# Mutating a minibinder against a glutaredoxin-S17-like protein

The target was a monothiol glutaredoxin-S17-like protein from Mesangiospermae.

Target sequence: MGGSVRDVKSKAELDEAVSGGSPVVLHFWASWCEASKHMDQLVSHLATDFPHTHFLRVEAEEQPEISETYSVSAVPFFVFFKVIDRFVSVINYVDSVN

Starting binder: DEELIKIFKKILKGAFELIPELAKNAKSPEEAQFILDFIRQQIYMIKRFRAGSDDDDDDEEIELYLERFKEAEKYIKKLLKELSR

This is the structural model for those sequences.
């Protein structure tokens, strides 16, 4: 029994999703980018295989606030959120080490 | 933590598997540049992932993909030069 990929449509929605204590994988995609649509299909399968990880996707051009927060300049792009005792580590993991 | 590492490996595998198909269909310098940028993003993502990871158990598969993406980068650089002539 697998999970599903959640479409995130606001910065507030993203902040809520990553604060929940489970690992999170965030995928930035675009409708004009075939590679990102292919990777979206892969992520959907991963959500089935890893039901305790939250998989989110963001349409990069439709969510400029989120895209700017993570400095997304091209798609596909992935951000990983690892929770260590209620702290969140992002794709630039070094923040949690320092 | 180990679950995110497994997921990351699967993402790297899927991304790498796209490169031959993208390269086969690339007919312009712009298309080749896209593939090059895509590869460079994967290399960047691997390097950031490694920097944030505690190394109790080095992951040889992730290191293998770093090398494979670097090799693919060299190939796509050649493709870009050929399409730019």

All structures and outcomes here are computed predictions, with no experimental confirmation.

## Design 1: Q41V + R48L

On the binder's second helix, Gln41 grazed the target's Ala74 to Phe77 stretch, and Arg48 rested against target Asn92.

For this variant, predicted binding deteriorated sharply. The model could not place the binder reliably, perhaps because short, greasy side chains served these sites less well than long, polar ones. The starting sequence remained the best design so far.

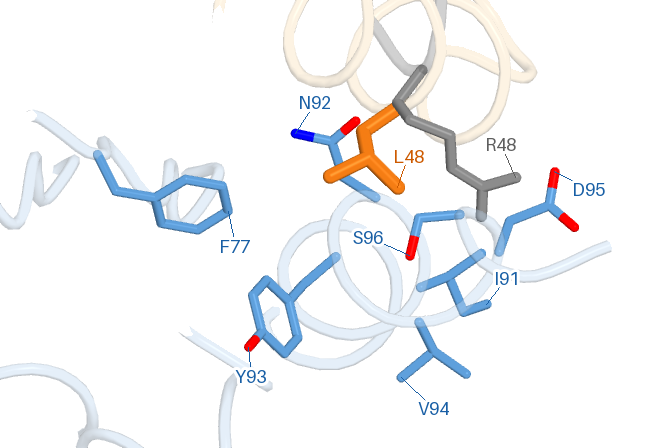
R48L near target Ile91, Asn92 and Tyr93, with the old side chain gray, the new one orange and target residues blue. The close-ups each come from a single predicted structure, whose polar contacts are dashed; the text goes by what most predictions agree on, which may be fewer bonds.

## Design 2: L4K + R48G

Leu4, on the binder's first helix, lay against target Pro23 and Lys82, while Arg48 met target Asn92.

The pair appeared to impair modeled binding severely and was dropped. No trustworthy complex emerged. Lysine may have been repelled by the target's Lys82, and glycine tends to destabilize helices.

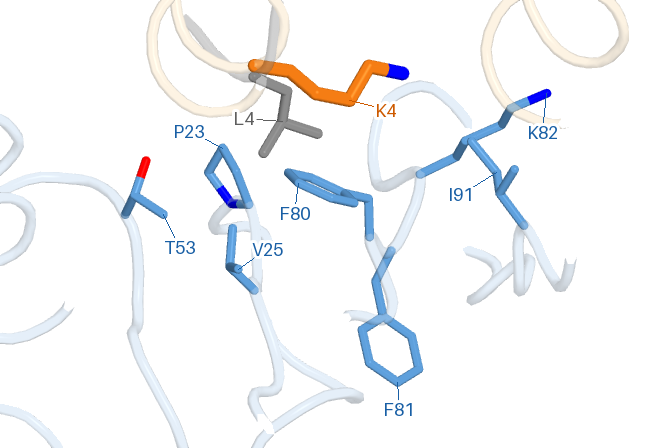
L4K beside target Pro23, Phe80 and Lys82.

## Design 3: E3K + L4M + A51K

Binder Glu3 touched target Phe50 and hydrogen-bonded to Thr53. Leu4 met target Pro23 and Lys82, and Ala51 had no regular partner.

The predicted result was a setback, so none was kept. Met4 reached target Pro23, Val25 and Phe80, while Lys51 stayed clear. Lys3 retained target Phe50 but lost the hydrogen bond, which may have outweighed new contacts elsewhere.

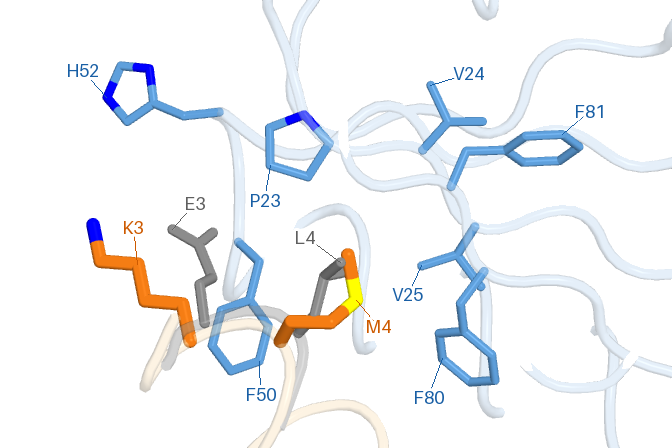
L4M and E3K among target Pro23, Val25, Phe50 and Phe80.

## Design 4: K10F + L18T

On the first helix, Lys10 lay across target Leu46 and Phe50, and Leu18 covered target Ala35, His38 and Met39.

Carrying these mutations, the modeled complex looked less stable than the best design so far, and both were discarded. Phe10 kept lysine's partners, but Thr18 held only target His38. Threonine was probably too short and polar to cover leucine's patch.

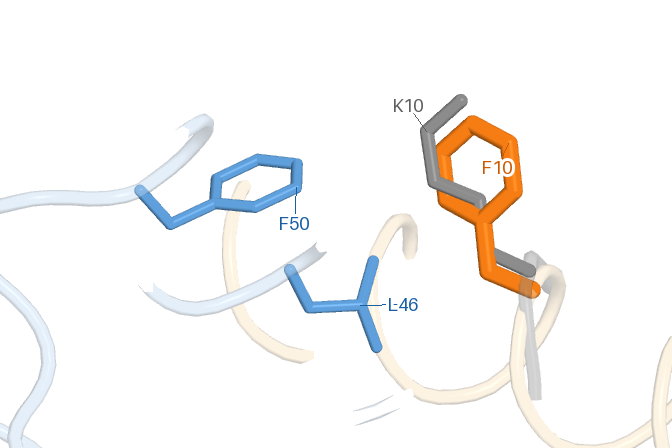
K10F next to target Leu46 and Phe50.

## Design 5: E3L + F8I

Binder Glu3 contacted target Phe50 and hydrogen-bonded to Thr53, while Phe8 leaned on target Phe80.

Predicted binding deteriorated for this variant, which was set aside. Leu3 still met target Phe50 and Ile8 still met Phe80. However, leucine's side chain cannot hydrogen-bond and isoleucine has no aromatic ring, and either loss could have mattered.

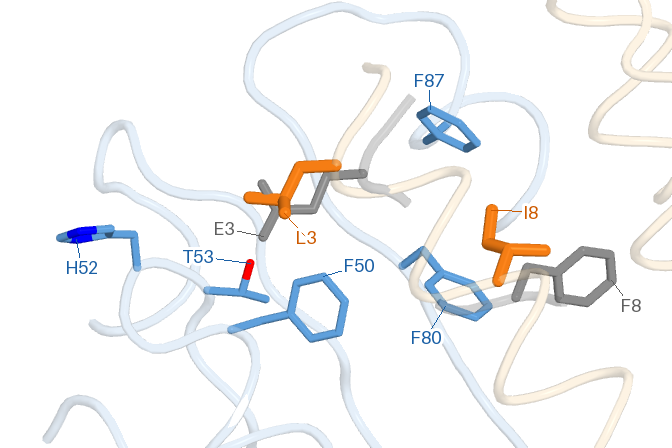
E3L and F8I with target Phe50, Thr53 and Phe80.

## Design 6: I7T + L18M

Binder Ile7 nestled among target Val25, Phe50, Thr53 and Phe55. Leu18 covered target Ala35, His38 and Met39.

Together the mutations appeared to impair predicted binding badly, and neither was kept. The binder's position became uncertain. Altering two largely hydrophobic anchors on one helix may have been too much at once.

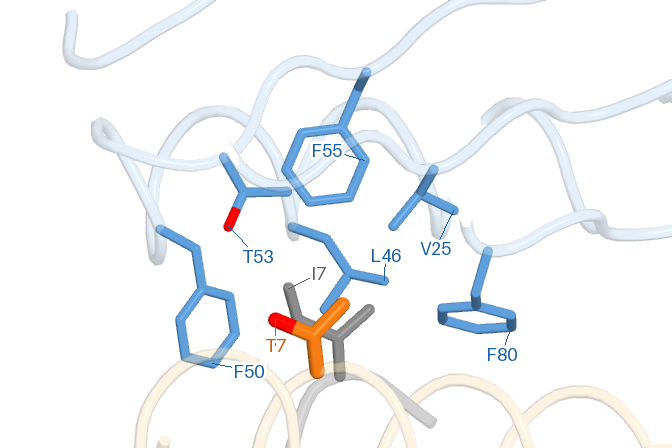
I7T among target Val25, Phe50, Thr53 and Phe55.

## Design 7: I7Y + F34M

Ile7 occupied the hollow around target Phe50 and Phe55, while second-helix Phe34 touched target Cys33 and Ala35.

This was a major predicted setback and was abandoned. With no dependable structure, the cause was unclear, though tyrosine may have overfilled the hollow while methionine gave up a flat packing surface.

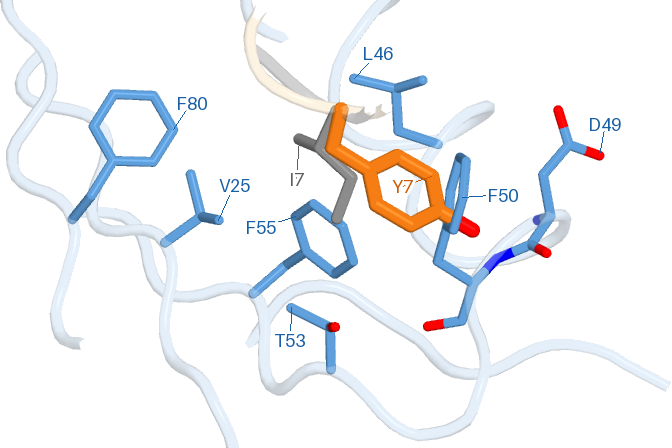
I7Y laid onto the earlier design's pose, near target Val25, Phe50 and Phe55.

## Design 8: D1Q + I11K + L18M

Binder Asp1 formed a salt bridge with target Lys82. Ile11 sat against target Leu46, Phe78 and Phe80, and Leu18 against Ala35, His38 and Met39.

The modeled complex looked far less stable, and all three were dropped. No convincing arrangement was found. Burying lysine's charge among hydrophobic residues was a likely cause, although L18M had now appeared in two steep declines.

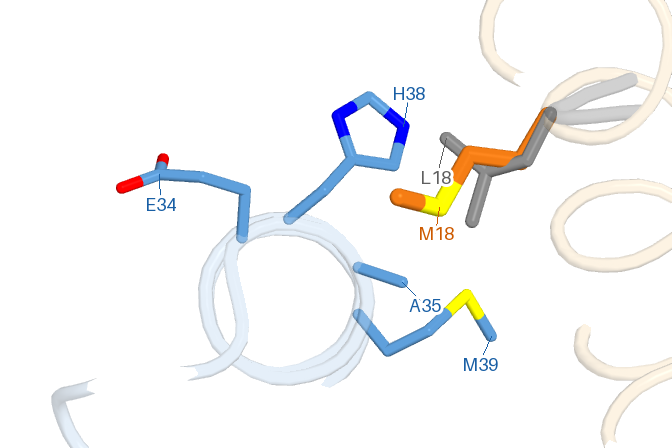
L18M laid onto the earlier design's pose, beside target Ala35, His38 and Met39.

## Design 9: I7T + Q41R

Binder Ile7 contacted target Val25, Phe50, Thr53 and Phe55, whereas Gln41 only skimmed the target's Ala74 to Phe77 stretch.

Predicted binding stayed about the same, so the starting sequence held its place. Thr7 kept only target Phe55, but Arg41 settled against Ala74, and binder Glu3 gained hydrogen bonds to the backbone of target His52 and Thr53. Gains and losses may have canceled.

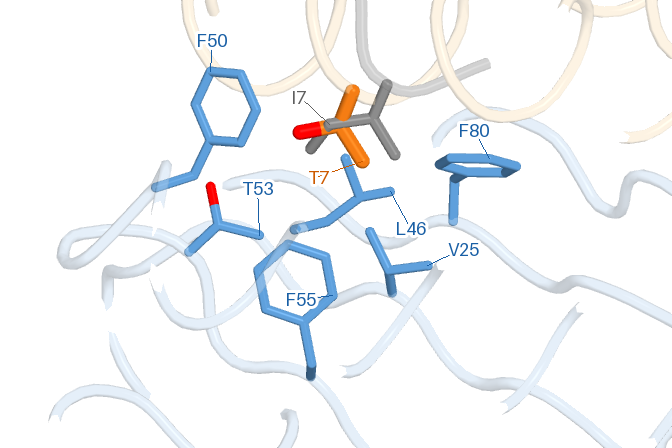
I7T beside target Val25, Phe50 and Phe55.

## Design 10: L18D + F49M

Binder Leu18 covered target Ala35, His38 and Met39, and second-helix Phe49 touched target Tyr93.

The pair appeared to weaken modeled binding greatly and was discarded. The binder shifted, leaving Asp18 just brushing target His38 and Met49 against Ile91. A small, charged side chain probably suited leucine's mostly nonpolar patch poorly.

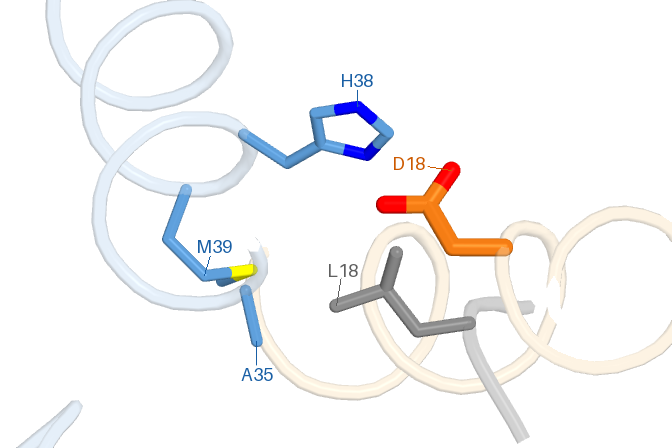
L18D facing target Ala35, His38 and Met39.

## Design 11: E3K + F49Y

Binder Glu3 touched target Phe50 and hydrogen-bonded to Thr53, while Phe49 met target Tyr93.

The prediction was a large setback, and neither mutation was retained. Lys3 made only glancing contact with target Phe50 and His52, and Tyr49 had no lasting partner. Every replacement of Glu3 had lost the hydrogen bond, suggesting that an acceptor mattered here.

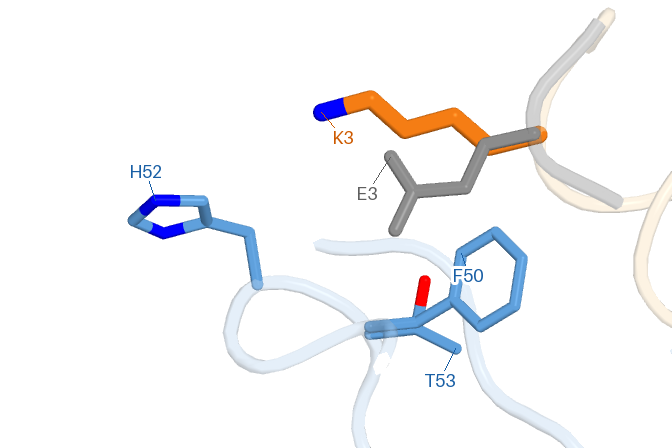
E3K near target Phe50, His52 and Thr53.

## Design 12: L12I + Q41R + R48N

Binder Leu12 had no consistent target contact, Gln41 skimmed target Ala74 to Phe77, and Arg48 rested on target Asn92.

With these mutations the modeled complex looked more stable, and it became the best design so far. Ile12 stayed off the target, and Asn48 only brushed target Ile91 and Asn92. Arg41 lay against target Ala74 and hydrogen-bonded to the backbone of Val75. Arginine's reach and hydrogen-bond donors plausibly suited this loop, though its contribution was not isolated.

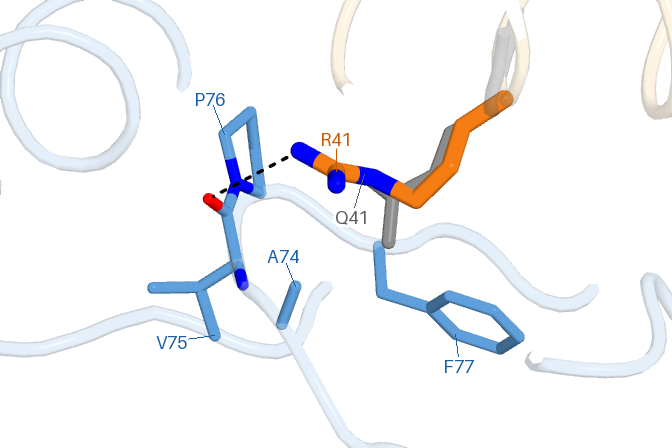
Q41R along target Ala74, Val75 and Pro76.

## Design 13: D1S + F49W

In the new best design, binder Asp1 only grazed target Pro23 and Lys82, and Phe49 had no steady partner.

Predicted binding improved, and both mutations were carried forward. Ser1 remained marginal, near target Pro23, while Trp49 reached target Phe80. Tryptophan's larger ring system may have bridged a gap that phenylalanine left open.

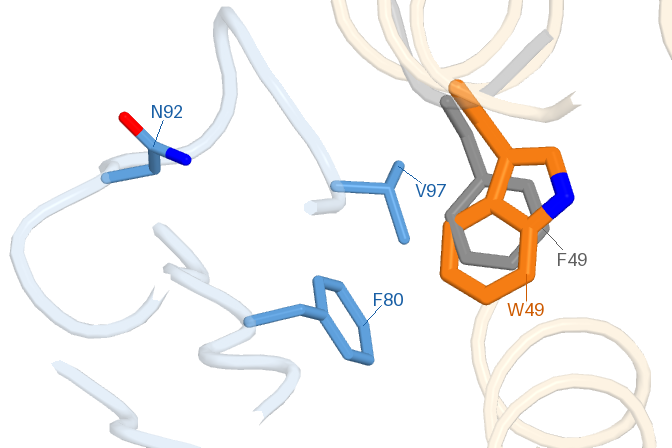
F49W with target Phe80, Asn92 and Val97.

## Design 14: F34W + G52H

On the binder's second helix, Phe34 touched target Cys33 and Ala35, while Gly52 made no regular contact.

The pair appeared to enhance modeled binding, making this the best design so far. Trp34 spanned target Ala35 and Pro76, and the binder's new His52 met target Ile91. Aromatic rings pack well against such nonpolar groups, so either mutation could have helped.

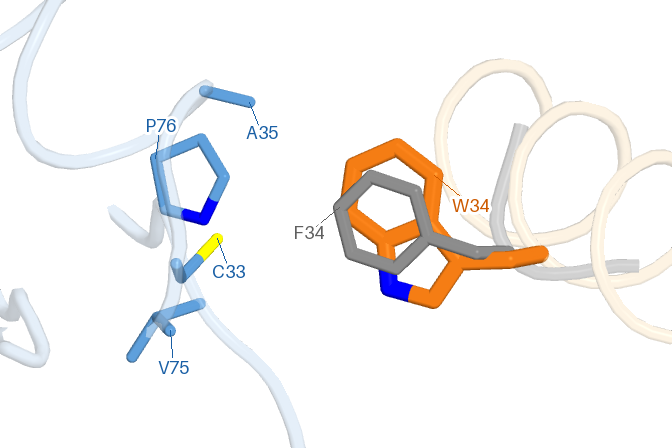
F34W near target Cys33, Ala35 and Pro76.

## Design 15: I7L + M45Q

Binder Ile7 contacted target Phe50, Thr53 and Phe55, and second-helix Met45 lay against target Phe80 and Asn92.

This was a large predicted setback and was not kept. Leu7 retained isoleucine's partners and added target Leu46, but Gln45 lost Phe80. Binder Glu3 also lost its backbone hydrogen bonds to target His52 and Thr53. Glutamine was perhaps too polar for its site, or leucine's different branching nudged the first helix.

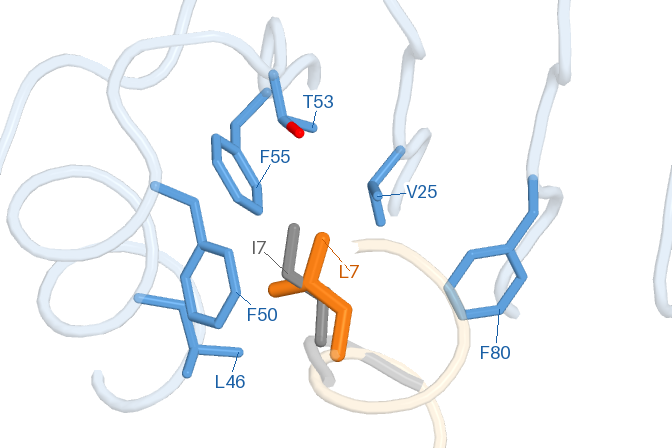
I7L among target Leu46, Phe50, Thr53 and Phe55.

## Design 16: K10E + Y44M

Binder Lys10 lay across target Leu46 and Phe50, and Tyr44 made slight contact with target Asn92.

The modeled complex looked about as stable as the best design so far, which stayed in place. Glu10 kept only target Leu46, and Met44 remained peripheral. Binder Glu3 and Arg41 each lost a hydrogen bond to the target backbone, so the contacts did not explain the tie well. Positive charge at position 10 seemed dispensable.

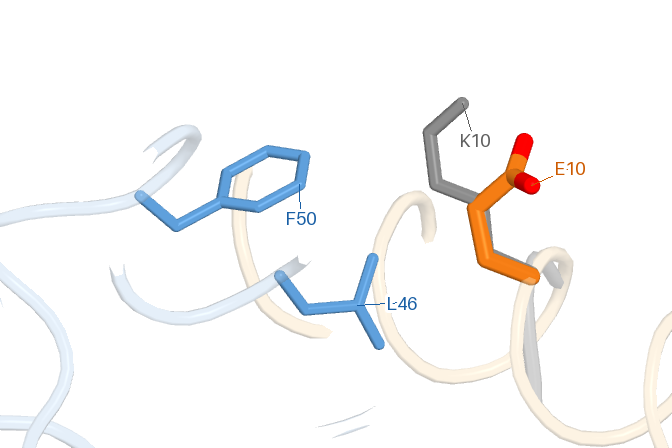
K10E beside target Leu46 and Phe50.

## Design 17: F38W + Q42M

On the second helix, Phe38 rested against target Pro76, and Gln42 had no persistent partner.

Predicted binding deteriorated sharply, and the pair was dropped. Met42 stayed clear of the target. Trp38 touched target Pro76 and hydrogen-bonded to its backbone, but binder Trp34 lost Pro76 and Arg41 lost target Ala74. The bigger ring may have crowded out its neighbors.

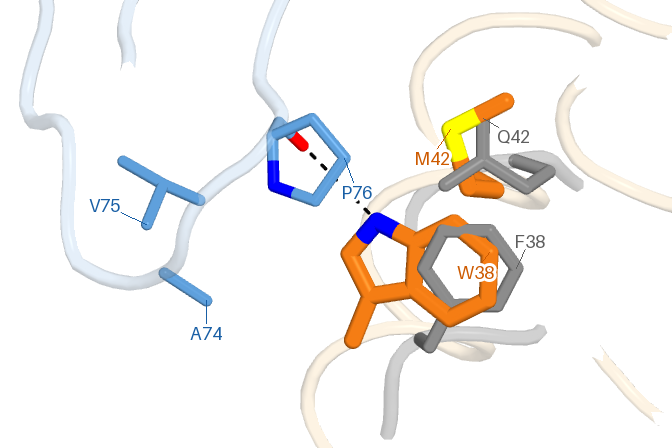
F38W and Q42M by target Ala74, Val75 and Pro76.

## Design 18: W34F + F38W

Binder Trp34 covered target Ala35 and Pro76, sharing that proline with binder Phe38.

Swapping the rings appeared to impair modeled binding severely, so the swap was discarded. Phe34 kept only target Ala35, while Trp38 reached Ala35, Met39 and Pro76. Binder Glu3 lost its hydrogen bonds to the target backbone. Both designs with Trp38 had fared poorly, suggesting that bulk there disturbed the wider fit.

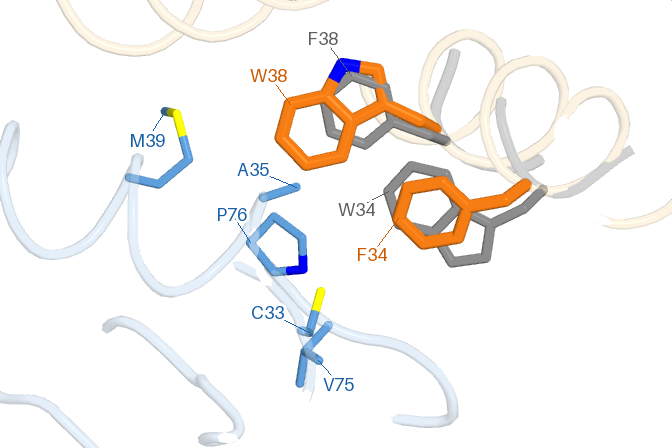
W34F and F38W around target Ala35, Met39 and Pro76.

## Design 19: I7T + W34F

Binder Ile7 met target Phe50, Thr53 and Phe55, and Trp34 met target Ala35 and Pro76.

The predicted result was a setback, and neither mutation was adopted. Thr7 held only target Phe55 and Phe34 only Ala35. Shrinking both side chains probably left too little hydrophobic surface buried.

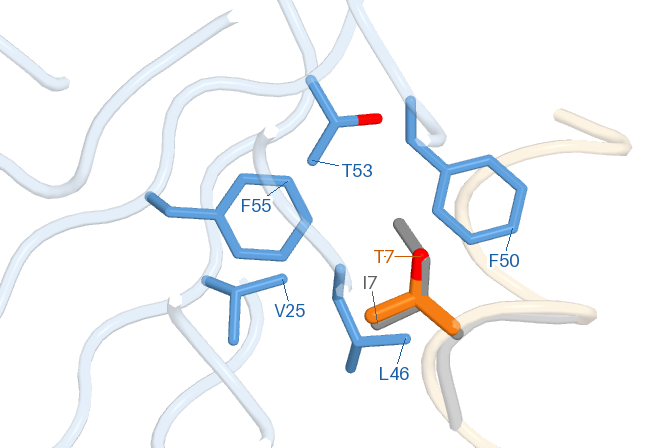
I7T near target Phe50, Thr53 and Phe55.

## The final design

Design 14 was the best overall, carrying D1S + L12I + F34W + Q41R + R48N + F49W + G52H. It was predicted to bind far better than the starting sequence, with a confidently modeled interface.

Final binder: SEELIKIFKKIIKGAFELIPELAKNAKSPEEAQWILDFIRRQIYMIKNWRAHSDDDDDDEEIELYLERFKEAEKYIKKLLKELSR

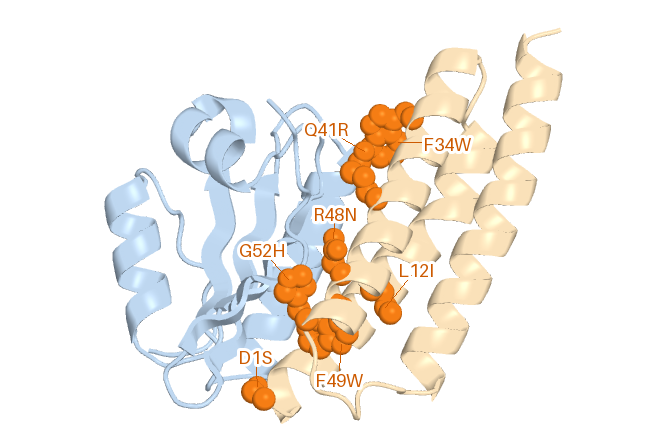
The final complex, with the target pale blue, the binder pale orange and side chains that differ from the start as orange spheres.

## What this target wants from a binder

On the first helix, the predictions favored hydrophobic side chains: Leu4 against target Pro23 and Phe80, Ile7 against Phe50 and Phe55, Phe8 against Phe80, Ile11 against Leu46, Phe78 and Phe80, and Leu18 over Ala35, His38 and Met39. They also favored binder Glu3, hydrogen-bonded to target Thr53 and the neighboring backbone.

On the second helix, they favored Trp34 and Phe38 around target Pro76, with Arg41 reaching the backbone of target Val75. Further along, binder Met45 and Trp49 covered target Phe80, and binder His52 met target Ile91. Binder positions 1, 10 and 44 seemed more forgiving.

The predictions argued against charge at binder positions 4, 11 and 18, losing the acceptor at 3, tyrosine at 7, glutamine at 45 and tryptophan at 38. Because mutations always came in groups, each preference remains an inference.